A nanobody against a zinc-ribbon domain-containing protein

The surface that this nanobody covers is made mostly of loops and helical segments, and it mixes nonpolar side chains with charged ones of both signs. It belongs to a zinc-ribbon domain-containing protein from Bacillota, and the sequence used here may represent a single domain.

Target sequence: ELAKEWSANNVRKADEVLPTSSSRVKWVCPTCRGEYYAAIRDRKVGDDACPYCKNDKVLPGFNSLKVRQPELVEREWCYPENILIGVYPDQILESYPGQAWWKCPTCKRKYLMSVKDRLMKQKRGHVACPQCRGRRRVRSFWV

Starting nanobody: QVQLQESGGGLVQPGGSLRLSCAASGTTHILYGMGWYRQAPGKERELVASIFPGGETRYAESVEGRFTISRDNVKNTLYLQMNSLKPEDTAMYYCRDFATDSWGQGTQVTVSS

Residues are numbered sequentially along each chain, not by an antibody scheme. Every structure and binding effect described here is computed, not measured.

In the starting model, binder Y32 in CDR1, P53 in CDR2 and A99 in CDR3 lie over a patch formed by target C32, G61 and F62. Binder F52, E56 and R58 gather around target R68, while binder F98 rests on target V67 and P70. The framework residues Y37 and L47 meet target E71, and salt bridges join binder R96 to target E74 and binder E44 to target R75. Each candidate is made from the running best and compared with it, and all mutations are in the binder.

The first candidate combines G54N with R58F and is computed to be unfavorable. Binder G54 has no stable contact, whereas R58 forms a hydrogen bond to the backbone of target R68, despite their like charges. Phenylalanine cannot make that bond, which may explain the loss, but the variant has no reliable pose and the two mutations cannot be separated.

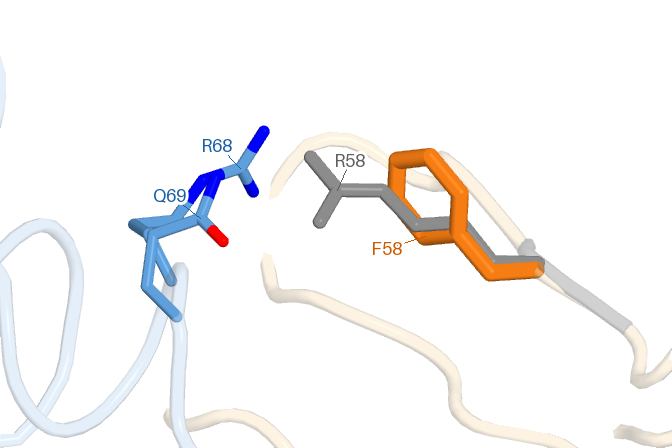
R58F laid onto the earlier design's pose, with the old side chain in gray, the new one in orange and target R68 and Q69 in blue. Only one of the repeated predictions is pictured each time, with dashes for its possible hydrogen bonds; the discussion ignores those that don't recur across predictions.

Pairing G54S with D101K is predicted to be deleterious, so the starting design stays. Binder D101 only grazes target K66, but a lysine there would bring two positive charges together. Repulsion is plausible, although the model cannot place this candidate with confidence and the loss of glycine may also matter.

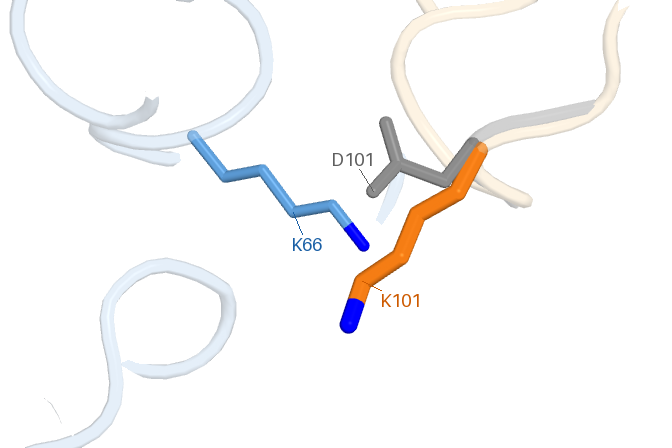
D101K near target K66, superimposed on the earlier design's pose.

Y32F is expected to help, and it is carried forward. The tyrosine donates a hydrogen bond to the backbone of target C32 and lies against target G61 and F62. The phenylalanine instead packs against target C32 and F62. Since the gain comes despite a lost hydrogen bond, this patch appears to suit a wholly nonpolar ring, perhaps because a hydroxyl is costly to strip of water.

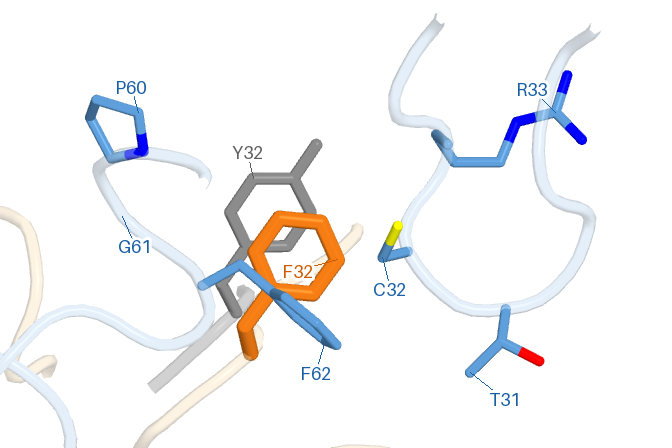
Y32F among target T31, C32, R33, P60, G61 and F62.

With P53A added, the nanobody is more likely to bind, by the model, and this candidate becomes the running best. Proline and alanine both touch target F62, so the contacts do not explain the gain. Removing the proline ring may let CDR2 settle more comfortably while a methyl group preserves the packing.

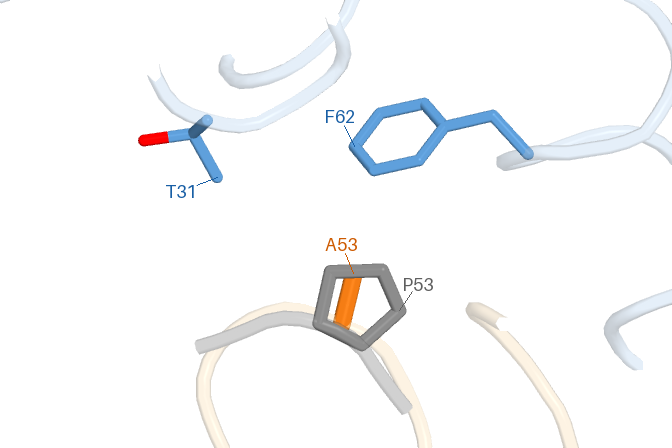
P53A beside target T31 and F62.

R96F and F98E together are computed to be strongly unfavorable. In the running best, binder R96 forms salt bridges with target E71 and E74, and binder F98 covers target P70. The candidate has no dependable pose. It removes a positive partner for the two glutamates and puts an acid where a ring meets a nonpolar surface, and either change could be costly.

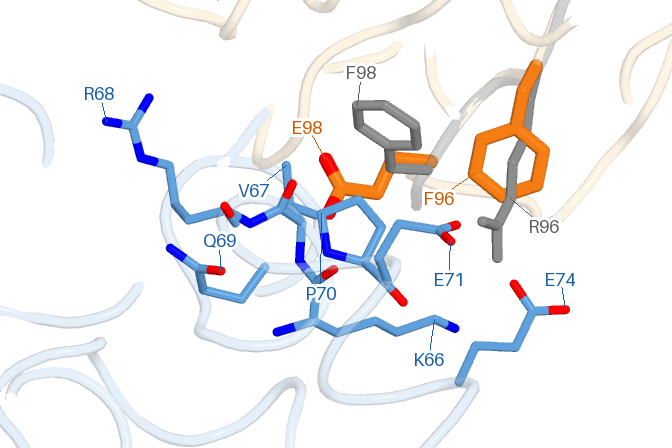
R96F and F98E overlaid on the earlier design's pose, with target residues including V67, P70, E71 and E74.

F32L is predicted to be highly deleterious. The binder's phenylalanine sits against target C32 and F62, and with leucine the model finds no convincing arrangement. Leucine is also hydrophobic, so the result suggests that the size or flat face of the ring matters.

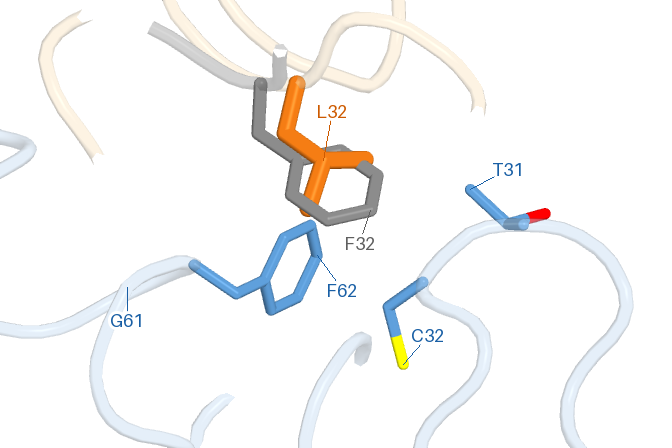
F32L with target T31, C32, G61 and F62.

The combination of H29S and G54K is predicted to be beneficial, and both mutations enter the running best. Binder position 29 makes no lasting contact before or after, whereas the new K54 reaches target T31, which glycine did not. Packing by the long lysine side chain may contribute, but neither mutation is tested alone, and an indirect effect of serine on CDR1 remains possible.

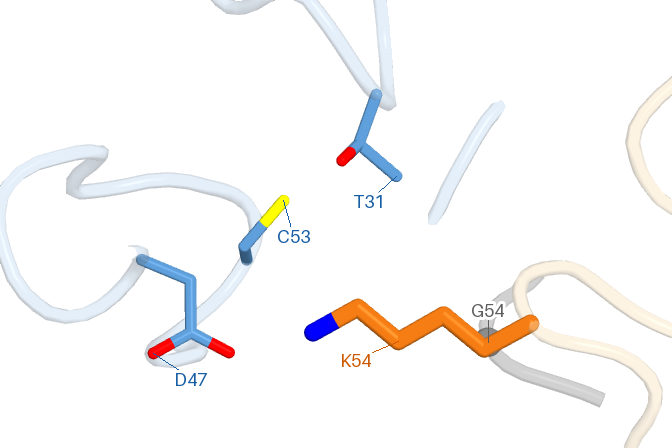
G54K with target T31, D47 and C53.

F98I is expected to hurt considerably. Isoleucine keeps the contact with target P70 and adds one with target V67, which binder F52 now touches as well. However, binder R96 loses its salt bridge to target E71. A branched side chain may seat CDR3 differently from a flat ring, and touching more residues evidently need not mean a better predicted fit.

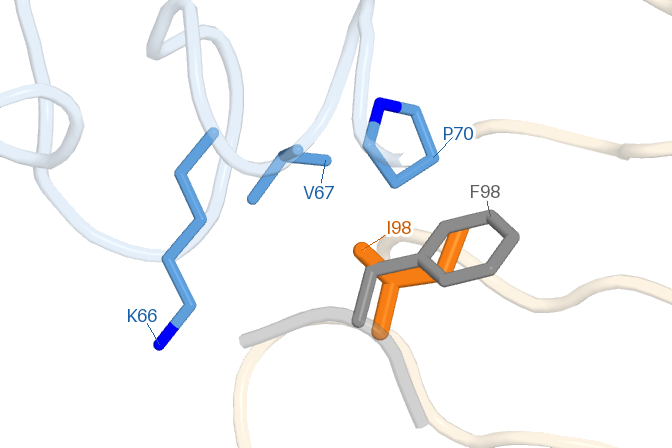
F98I beside target K66, V67 and P70.

A99D leaves the nanobody much less likely to bind, by the model. Binder A99 lies against target G61, and its backbone forms a hydrogen bond with target K66. No trustworthy pose emerges for the aspartate variant. Close approach to a glycine probably leaves little room for a larger, charged group that needs to stay hydrated.

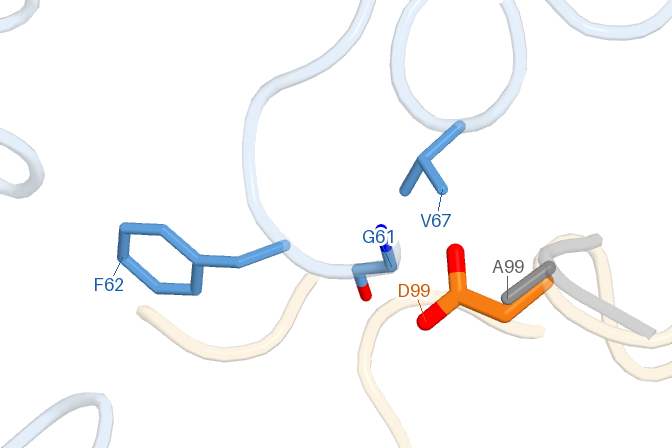
A99D placed on the earlier design's pose, near target G61, F62 and V67.

F32L, now made in the background containing S29 and K54, is again computed to be very unfavorable. This time the contacts can be read: leucine retains target F62 but loses target C32, while binder F98 gains a contact with target V67. This supports the inference that the phenylalanine ring spans two target residues that leucine cannot cover together.

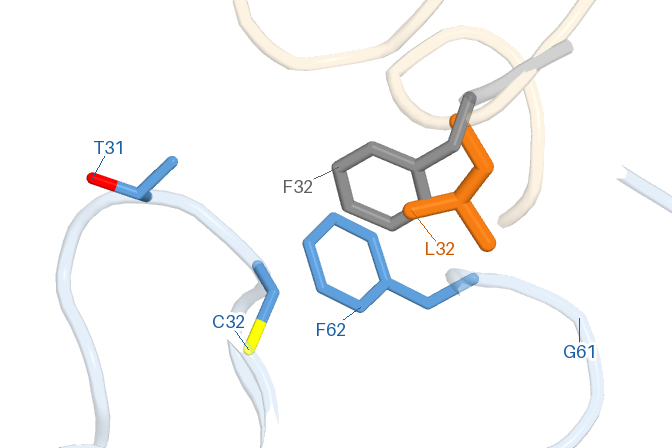
F32L in this background, with target T31, C32, G61 and F62.

The next candidate, F98V, is predicted to be strongly deleterious. Valine still touches target P70, but the backbone hydrogen bond from binder A99 to target K66 disappears. As with isoleucine, a neighboring polar interaction is lost, which suggests that the ring helps hold CDR3 in position.

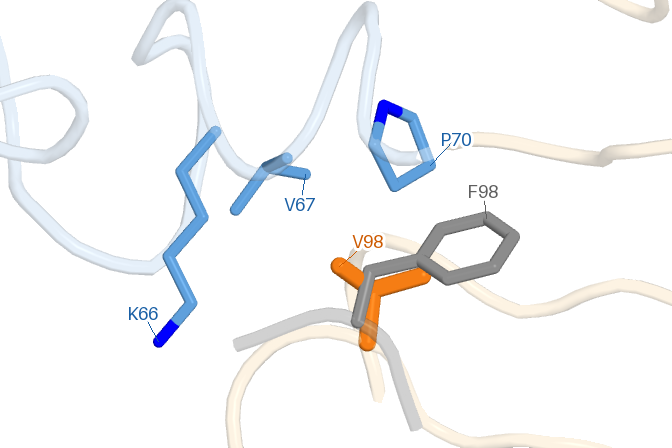
F98V next to target K66, V67 and P70.

F52W is expected to hurt badly. Binder F52 lies along target R68, an arrangement that suits an aromatic ring and the long, flat-ended arginine side chain. The tryptophan variant cannot be placed reliably. Because it remains aromatic, its extra bulk is the likelier problem, at a site shared with binder E56 and R58.

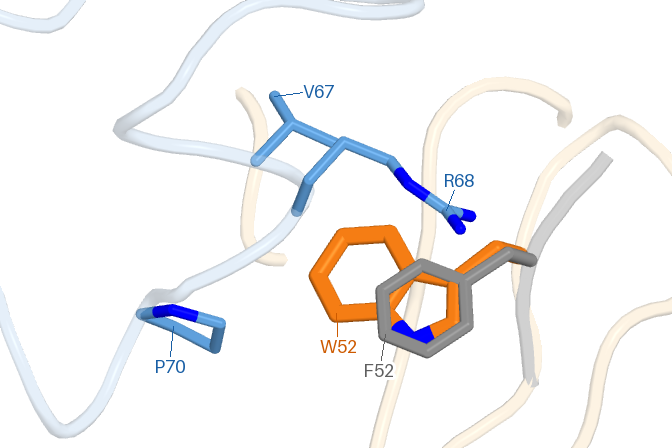
F52W superimposed on the earlier design's pose, with target V67, R68 and P70.

The charge reversal R58E is computed to be highly unfavorable. On charge alone, glutamate should suit target R68 better than arginine does, yet the model no longer settles on a pose. The hydrogen bond from binder R58 to the target backbone may outweigh the repulsion. Neither glutamate nor the earlier phenylalanine has a side chain that can donate it.

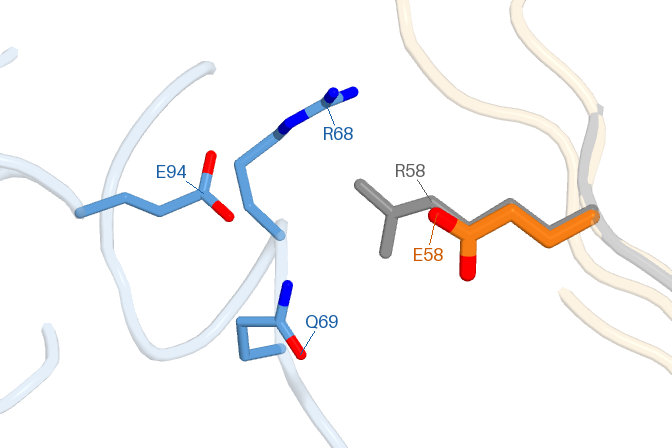
R58E laid onto the earlier design's pose, near target R68, Q69 and E94.

D101E is predicted to be neutral and is not retained. In the running best, binder D101 now forms a salt bridge with target K66. Glutamate keeps that bridge and adds packing against the lysine, while binder R96 loses its bridge to target E71. The gain and the loss may roughly cancel.

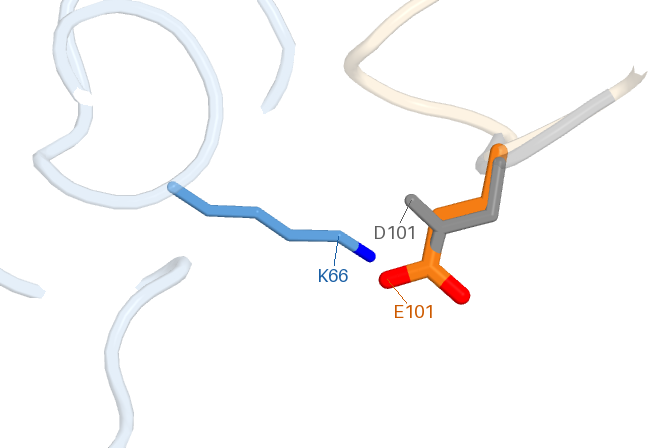
D101E beside target K66.

With E56S, the candidate is far less likely to bind, by the model. Binder E56 forms a salt bridge with target R68, which a short, neutral serine cannot replace, and the variant's placement is uncertain. The glutamate may also offset the positive charge where binder R58 approaches the target arginine.

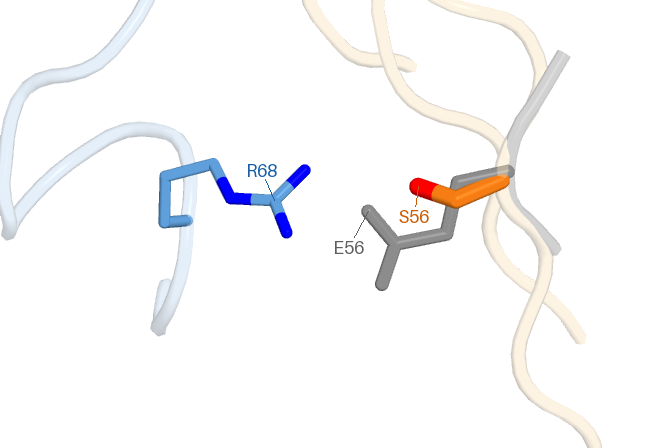
E56S overlaid on the earlier design's pose, beside target R68.

F32V is predicted to be severely deleterious. No well-defined complex is available to compare with the ring's packing on target C32 and F62. Valine is smaller than leucine and presumably also fails to span the patch.

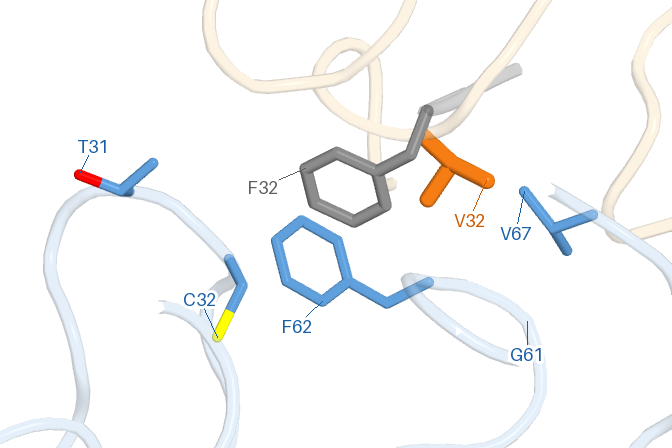
F32V with target T31, C32, G61, F62 and V67.

F98E on its own is computed to be strongly unfavorable. A carboxylate replaces the ring that covers target P70, and the model gives no reliable pose, probably because a charged group is a poor partner for that nonpolar surface. This mutation could therefore account for the earlier result with R96F, whose own effect remains unknown.

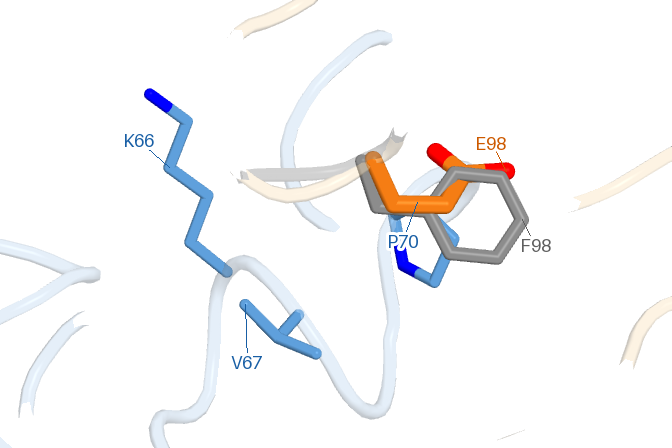
F98E placed on the earlier design's pose, with target K66, V67 and P70.

G33I is expected to hurt greatly. Binder G33 just brushes target V67, and the isoleucine variant has no convincing placement. There may be no room for a branched side chain, or CDR1 may need the backbone freedom of glycine.

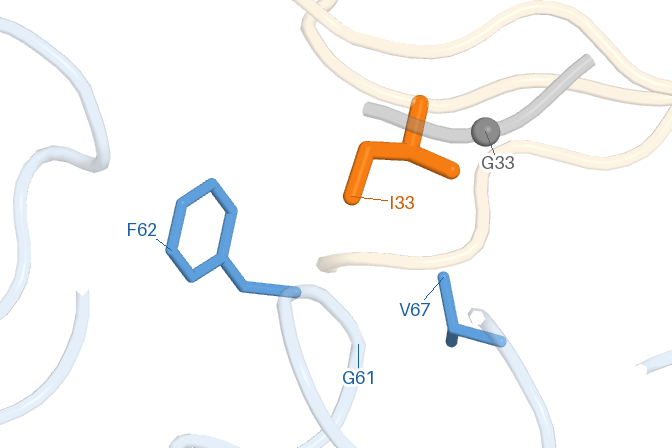
G33I laid onto the earlier design's pose, near target G61, F62 and V67.

The best design overall carries H29S, Y32F, P53A and G54K. It is computed to be far more favorable than the starting nanobody, and its interface is predicted with moderate confidence.

Final nanobody: QVQLQESGGGLVQPGGSLRLSCAASGTTSILFGMGWYRQAPGKERELVASIFAKGETRYAESVEGRFTISRDNVKNTLYLQMNSLKPEDTAMYYCRDFATDSWGQGTQVTVSS

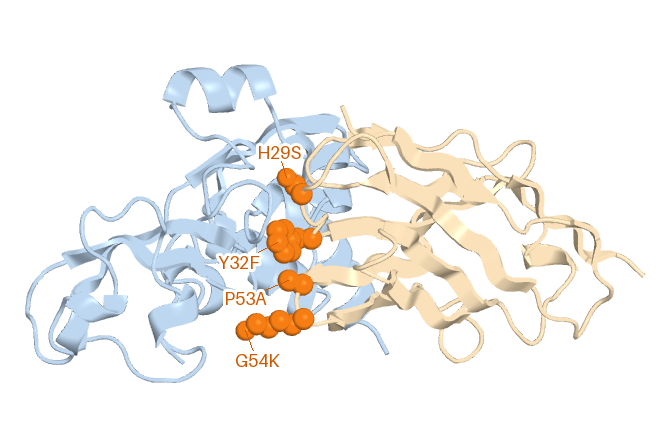
The whole final complex, with the target in pale blue, the binder in pale orange and the side chains that differ from the start as orange spheres.

Against this target, the predictions favor phenylalanine at three binder positions: 32 on target C32 and F62, 52 along target R68, and 98 over target P70. They favor small side chains beside these rings, with glycine at binder position 33 and alanine at 53 and 99. Binder K54, which reaches target T31, is supported only in combination with S29.

Among the polar contacts, the predictions favor an acid at binder position 56 to pair with target R68, and an arginine at 58 to bond with that residue's backbone. Either acid at binder position 101 serves target K66. Binder R96 pairs with target E71 and E74, and framework Y37 and L47 also meet target E71, although no candidate isolates their contributions. The changes to avoid, by the model, are smaller aliphatic residues at binder positions 32 and 98, an acid at 98 or 99, extra bulk at 33 or 52, loss of the charge at 56, and a charge reversal at 58 that gives up the hydrogen bond to the target backbone.